Designing a minibinder against a CopG family protein

A lone tyrosine stands among the serines, histidines and aliphatic side chains of the β-strands that form this site. The target is a CopG family ribbon-helix-helix protein from a Thorarchaeota archaeon, and the binder was a helical miniprotein of 84 residues. Every structure and outcome described here was computed, and none was measured.

Target sequence: MPVVAISMSKEEKAELDALWKEGGFSNRSEVMRHALQSLLSQNRTLEQMRGVVTALVAVELQRGRSEKAQCSEVQHEFAHLITSSLHSHSTMGGCYEIMIVTGDAEDVRMMVKRLRGSKEVVNIHVNFVGG

Starting binder: SNEDFYPQLKRAMKNMSPKDQKKLAIIIHDFLKNMYLSDGRKDYAQEMQEGIKVLQAIADDDPNIKKVIDEEMKKLNEVIKRYQ

Modelled complex:
């Protein structure tokens, strides 16, 4: 059985420990496998979309100066897909960028992958409307 | 910018089928609800009220959608009240 070592922040570790101890999981590895399966399912849905699609794409951004550079760059590069956007601030220390995108599924996939790879993105949500 | 959000969204939604308008309204409602629950904050109430205005604009365009939108707005308002 292959073993993988993963580094994480103290806050991430504390949240992981809370999930497995109080969230009905047997151990940290079970939490991680479940999270991976969720991500794989989302990615499979994204990869299966064809033609022109409309989606809600929402990103949770870490507070700070870095959150402005990469997310703004992706939005600029893919501006032709964005039909509407909302920027909202969380008093918990981050912010949300909520976008309605419409375009070819491959372009939407590329935008999502660029956002997912951005360092200031804490979380990303993608929901398809039509296609 | 945020100041342009509703005009842009309204224009986009007017070009959608009634089915897609309804589906988008449900997605927006679910996301806003989850944002408040995940963040645990009442200070998003203004953003939630803006979301309700979007849902109202959709309902005004189609009476058949109105029932679904009214139900989603009631659910959203109950969430807001719980955190006020």

In the starting model, the binder's first helix lay along target residues Ser84 to His87, while its second stretched from target Val129 past Tyr96 to Ser90. Each variant was made from the running best and compared with it. Swaps always refer to the binder.

Variant 1. Ser1Leu replaced the first residue, which only grazed target Ser85. The variant ranked worse and was set aside. No reliable pose emerged, so the contacts offered no explanation.

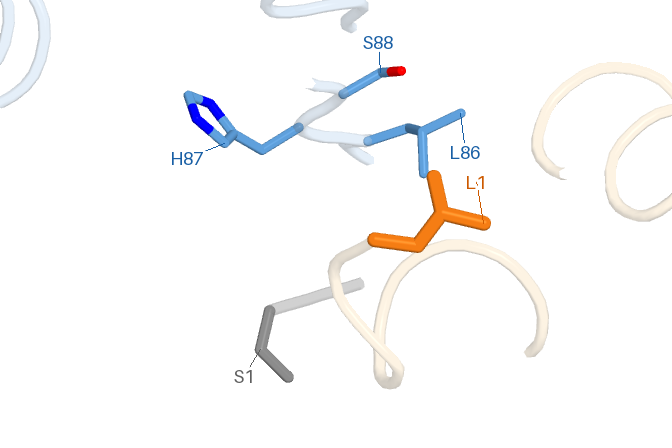
Ser1Leu laid onto the earlier pose near target Leu86, His87 and Ser88, with the old side chain gray, the new one orange and target residues blue. Dashes in these pictures mark polar contacts in a single prediction; the discussion ignores those that don't recur across predictions.

Variant 2. Ala12Thr changed a first-helix residue in faint contact with target Thr83. Predicted binding was far stronger, and this became the running best. Thr12 formed a hydrogen bond with Thr83, which alanine's methyl group could not do. Binder Met16, Ile28 and Met35 also gained packing against target Thr54, Ile100 and Ile98, respectively, suggesting that a small polar anchor helped seat both helices.

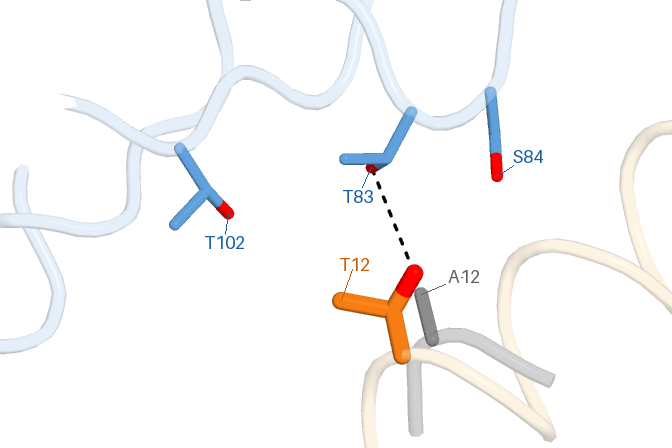
Ala12Thr with target Thr83, Ser84 and Thr102.

Variant 3. Leu32Met altered a second-helix residue that brushed target Ile98. The swap was predicted to be harmless but brought no gain, and was not kept. Met32 packed against target Leu86 and Ile98, while binder Tyr44 lost contact with target Ser88 and Tyr96. The gain and loss may have canceled.

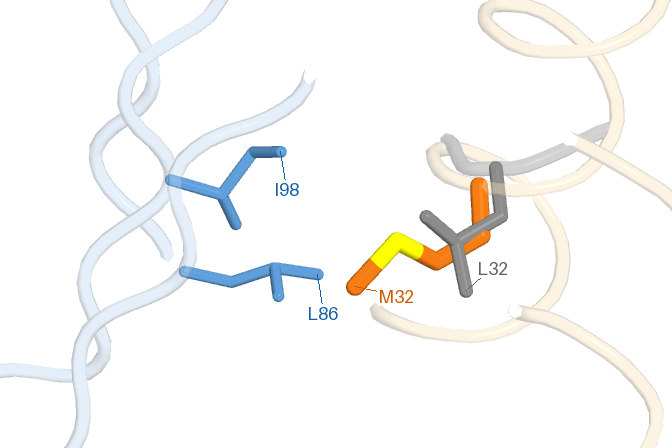
Leu32Met with target Leu86 and Ile98.

Variant 4. Phe5Tyr added a hydroxyl to a first-helix ring that rested on target Ser84, Ser85, Leu86 and Ile100. It ranked far worse. No dependable pose was found, but the hydroxyl may have lacked room or a polar partner beside the leucine and isoleucine.

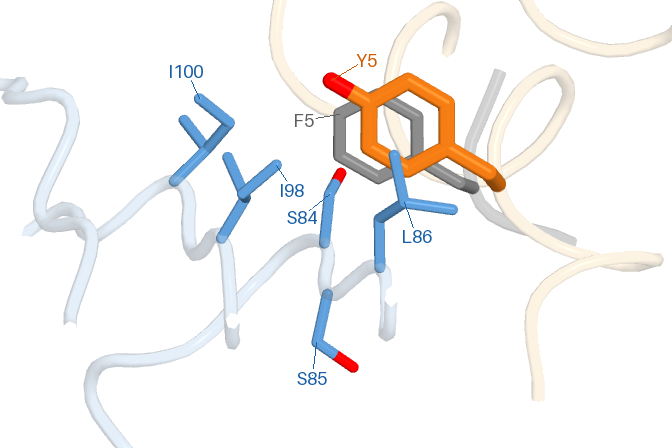
Phe5Tyr with target Ser84, Ser85, Leu86, Ile98 and Ile100.

Variant 5. The swaps were Asp20Leu + Lys23Arg + Phe31Leu + Glu47Asp. Asp20 and Lys23 had touched target Val129, with Lys23 also hydrogen-bonding to its backbone, and Glu47 had skimmed target Leu86 and Ser88. Phe31, in the second helix, had covered target Leu56, Ala58, Tyr96, Ile98 and His125. Predicted binding was much weaker, and the complex could not be modeled with confidence. Losing the broad ring was a plausible cause, though no swap could be singled out.

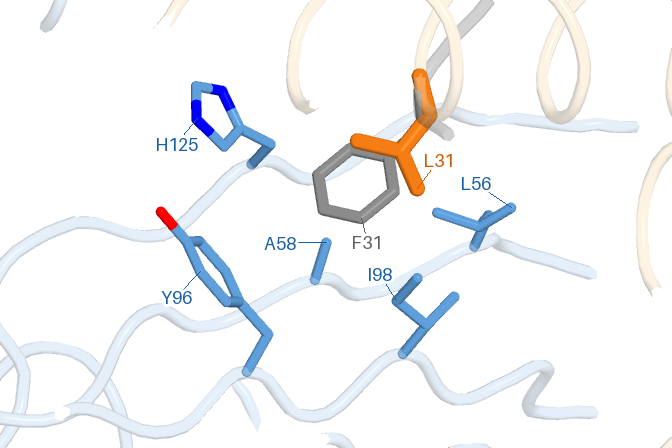
Phe31Leu with target Leu56, Ala58, Tyr96, Ile98 and His125.

Variant 6. In Ala25Leu + Asp30Glu + Ser38Lys + Leu76Met, only Ser38 had reached the target, lightly touching Tyr96 from the second helix. The variant ranked better, and all four swaps entered the running best. Lys38 formed a salt bridge with target Glu60, while the other three still made no lasting contact. Binder Met35 gained target Ser88, and binder Tyr44 left target Tyr96. Pairing a long, positive side chain with the glutamate was the likeliest benefit, but it was never tested alone.

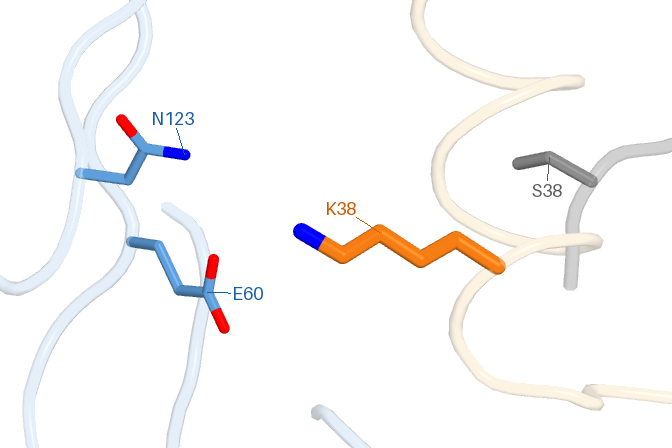
Ser38Lys with target Glu60 and Asn123, the old binder laid onto the new pose.

Variant 7. Lys23Arg changed the residue that lay against target Val129 and hydrogen-bonded to its backbone. The ranking was essentially unchanged, so lysine stayed. Arg23 preserved both interactions but brought its charge close to target Arg44, which may have offset any benefit. This swap alone did not reproduce the drop in variant 5.

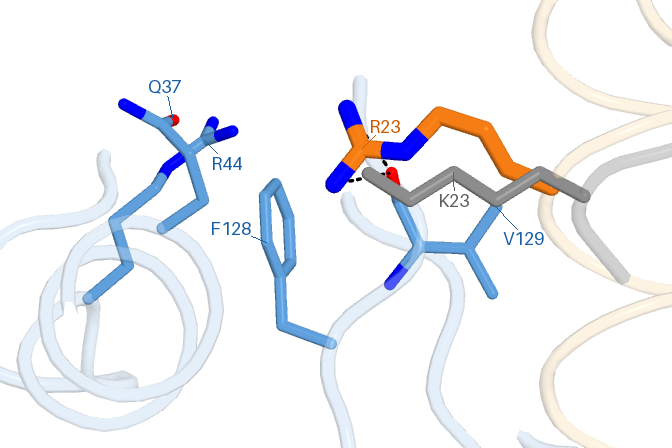
Lys23Arg with target Gln37, Arg44, Phe128 and Val129.

Variant 8. Leu24Ile + Tyr36Lys + Asp39Thr + Met76Gln came next. Leu24 had packed on target Ile100 and Val129, Tyr36 had grazed target Ser88, and Met76 had no stable target contact. Asp39 had hydrogen-bonded to target Ser90 and Thr91, including the latter's backbone. The set was predicted to be very harmful and yielded no trustworthy pose. Threonine may have been a poor substitute for the carboxylate, or β-branched isoleucine may have fitted badly, but the effects could not be separated.

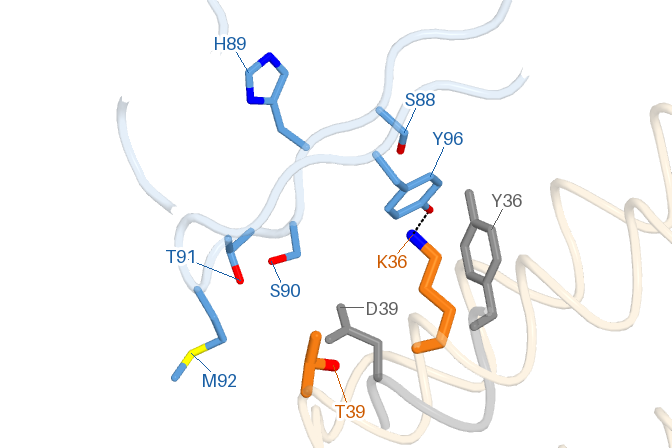
Asp39Thr and Tyr36Lys with target Ser88 to Met92 and Tyr96.

Variant 9. Phe31Leu + Asp39Gln + Arg41Glu + Arg82Lys altered the ring over target Leu56, Ala58, Ile98 and His125 and the aspartate bonded to target Ser90 and Thr91. Arg41 had touched target Thr91 and hydrogen-bonded to the His89 backbone, whereas Arg82 had no regular partner on the target. This variant ranked much worse. Leu31 no longer reached Leu56, and Gln39 held no steady contact. Binder Phe5 lost target Ile100, and binder Met16 and Asp20 lost target Val129. New hydrogen bonds, from Glu41 to target Ser90 and from binder Lys23 to the target's Phe128 backbone, apparently could not compensate.

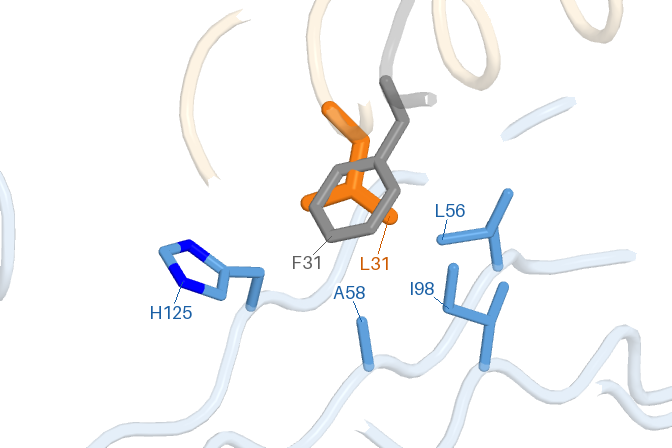
Phe31Leu with target Leu56, Ala58, Ile98 and His125.

Variant 10. Leu24Tyr enlarged the second-helix side chain resting on target Ile100 and Val129. Predicted binding became far weaker. Tyr24 hydrogen-bonded to the target backbone at Leu56, His125 and Asn127, but the binder shifted. Despite fresh contacts from its Phe5 and Gln8, it lost the Thr12 bond to target Thr83 and the hold of Asp20 and Lys23 on target Val129. The bulky ring probably made its new bonds at the expense of the overall fit.

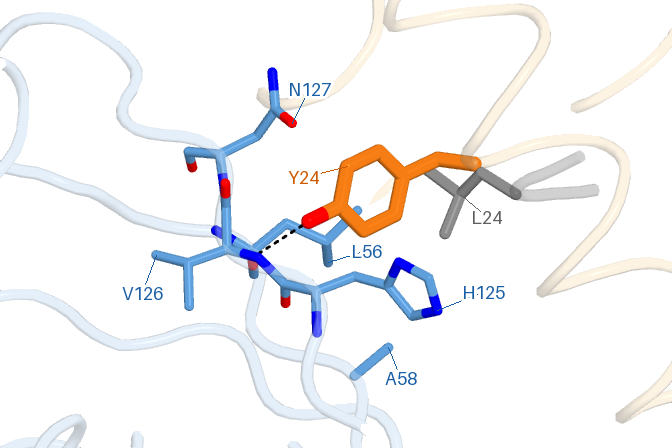
Leu24Tyr with target Leu56, Ala58, His125, Val126 and Asn127, the old binder laid onto the new pose.

Variant 11. Glu78Val changed a fourth-helix residue with no persistent target contact. It ranked about level and was not adopted. Valine made no such contact either, which probably explained the indifference.

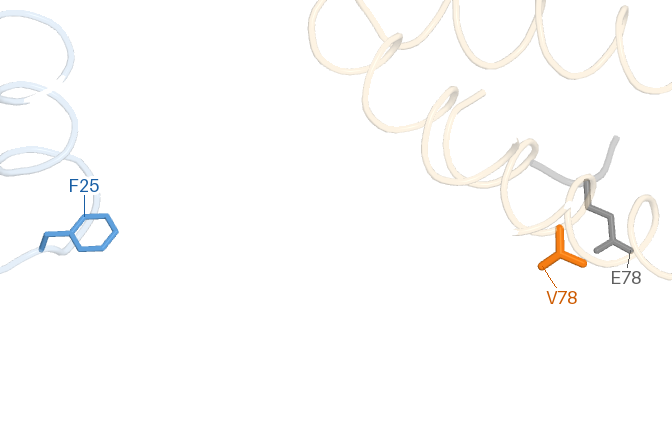
Glu78Val with target Phe25.

Variant 12. Of the positions in Phe31Val + Leu37Trp + Lys75Phe + Tyr83Ile, only Phe31 had consistently engaged the target, at Leu56, Ala58, Ile98 and His125. The result ranked far below the running best. Val31 kept just Leu56 and Ile98, and the other new residues did not engage. The pose moved: binder Gln8, Leu32 and Met35 found new contacts, but binder Asn2 lost its bond to the target's His87 backbone, and Asp20 and Met35 left target Val129 and Ser88. Valine was probably too small for this patch, although the accompanying swaps may have contributed.

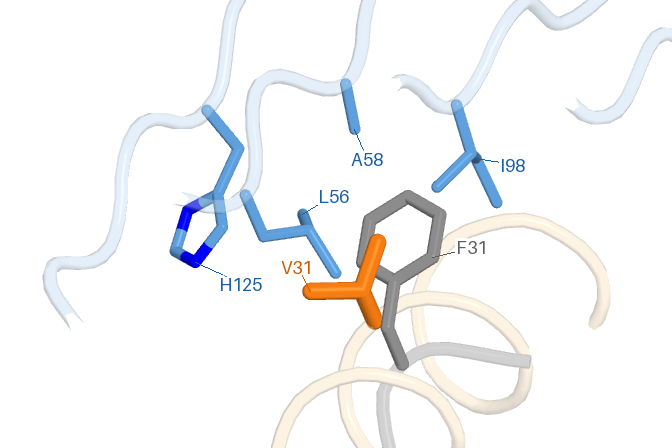
Phe31Val with target Leu56, Ala58, Ile98 and His125.

Variant 13. Phe5Leu removed the ring spanning target Ser84, Ser85, Leu86 and Ile100. Predicted binding was weaker. Leu5 touched only Leu86, binder Asn2 let go of target Leu86 and His87, and binder Met35 lost target Ser88. Taken with variant 4, this suggested that the position needed a broad, flat side chain without a polar tip.

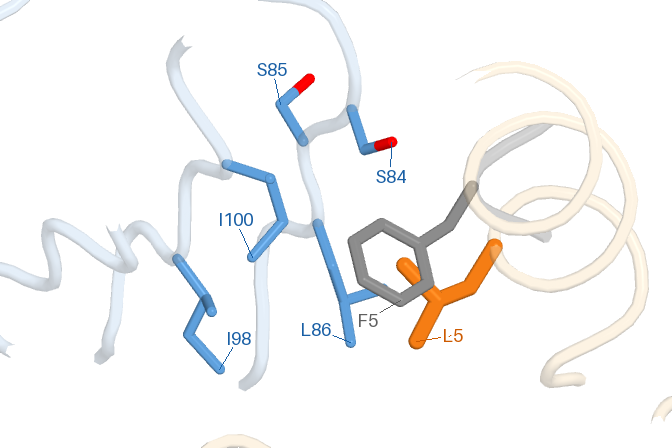
Phe5Leu with target Ser84, Ser85, Leu86, Ile98 and Ile100.

Variant 14. Lys22Arg exchanged a second-helix residue that had no steady partner on the target. The ranking hardly moved, and the swap was dropped. Arginine kept the charge and likewise found no partner, so little change was to be expected.

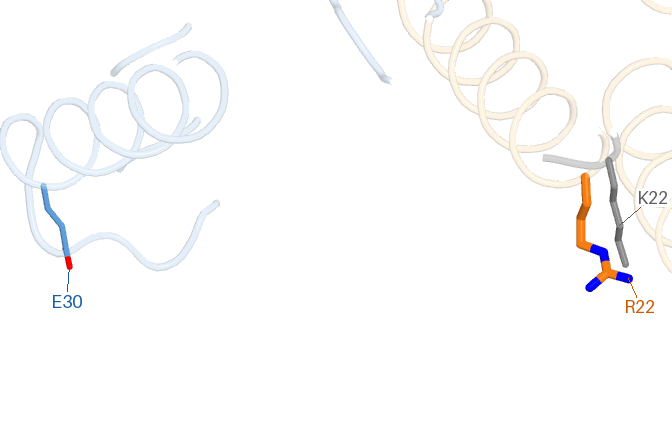
Lys22Arg with target Glu30.

Variant 15. Phe5Gln + Ile27Pro + Phe31Leu + Tyr36His replaced Phe5 over target Leu86 and its neighbors, Ile27 against target Leu56, Asn127 and Val129, Phe31 over the target's Ala58 and Ile98 patch, and Tyr36 near target Ser88. The combination was predicted to be severely harmful. No convincing pose remained. Removing both phenylalanines and putting a helix-breaking proline in the second helix each offered a possible reason.

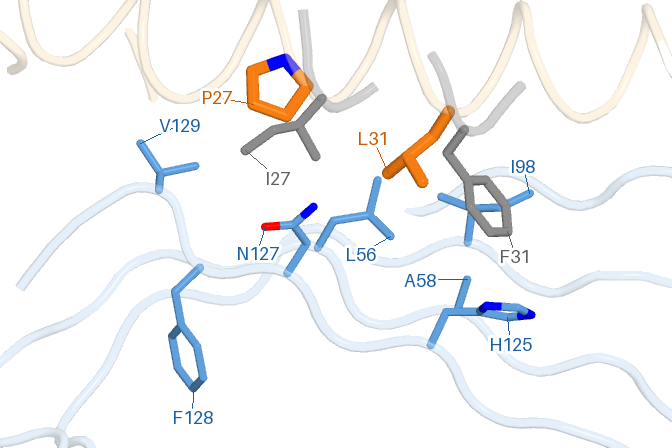
Phe31Leu and Ile27Pro laid onto the earlier pose, with target Leu56, Ala58, Ile98, His125 and Asn127 to Val129.

Variant 16. Met73Ala shortened a fourth-helix residue that made no sustained target contact. It ranked better and became the running best. Ala73 made none either, so the contacts did not explain the gain, though alanine's preference for helices may have helped the binder's own fold.

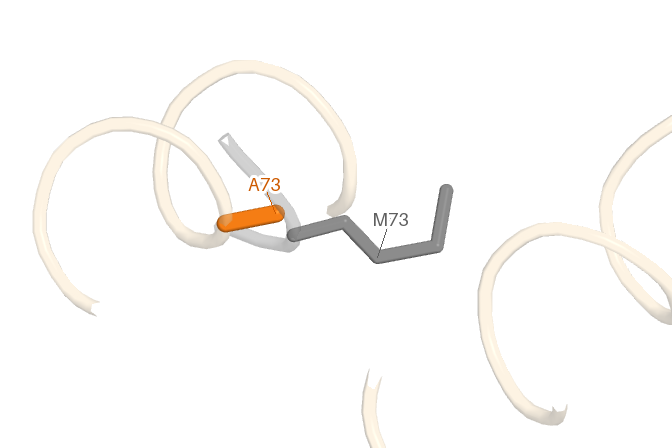
Met73Ala, with no target residue close enough to draw.

The best design overall carried Ala12Thr + Ala25Leu + Asp30Glu + Ser38Lys + Met73Ala + Leu76Met. It ranked far better than the start, and its interface was predicted with confidence.

Final binder: SNEDFYPQLKRTMKNMSPKDQKKLLIIIHEFLKNMYLKDGRKDYAQEMQEGIKVLQAIADDDPNIKKVIDEEAKKMNEVIKRYQ

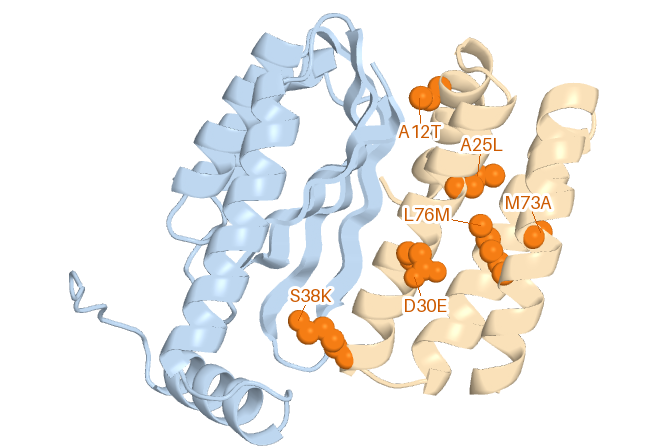
The final complex, with the target pale blue, the binder pale orange and side chains that differ from the start as orange spheres.

For this target, the predictions favored a hydrophobic center with polar anchors at its edges. Binder Phe5 covered target Leu86 and Ile100, and binder Phe31 covered target Leu56, Ala58, Ile98 and His125. Aliphatic side chains at binder positions 24, 27, 28 and 35 filled in around them. At the rim, the clearest gain came from binder Thr12 facing target Thr83. The models also supported lysine or arginine at 23 for the target's Val129 backbone and, less certainly because they were changed only in groups, Lys38 for target Glu60 and Asp39 for target Ser90 and Thr91.

The predictions disfavored leucine at binder position 1, tyrosine or leucine at 5, and tyrosine at 24. Every variant that shrank Phe31 or replaced Asp39 also ranked far worse, though always alongside other swaps. New contacts were not enough when they displaced the ones already holding the helices against the strands.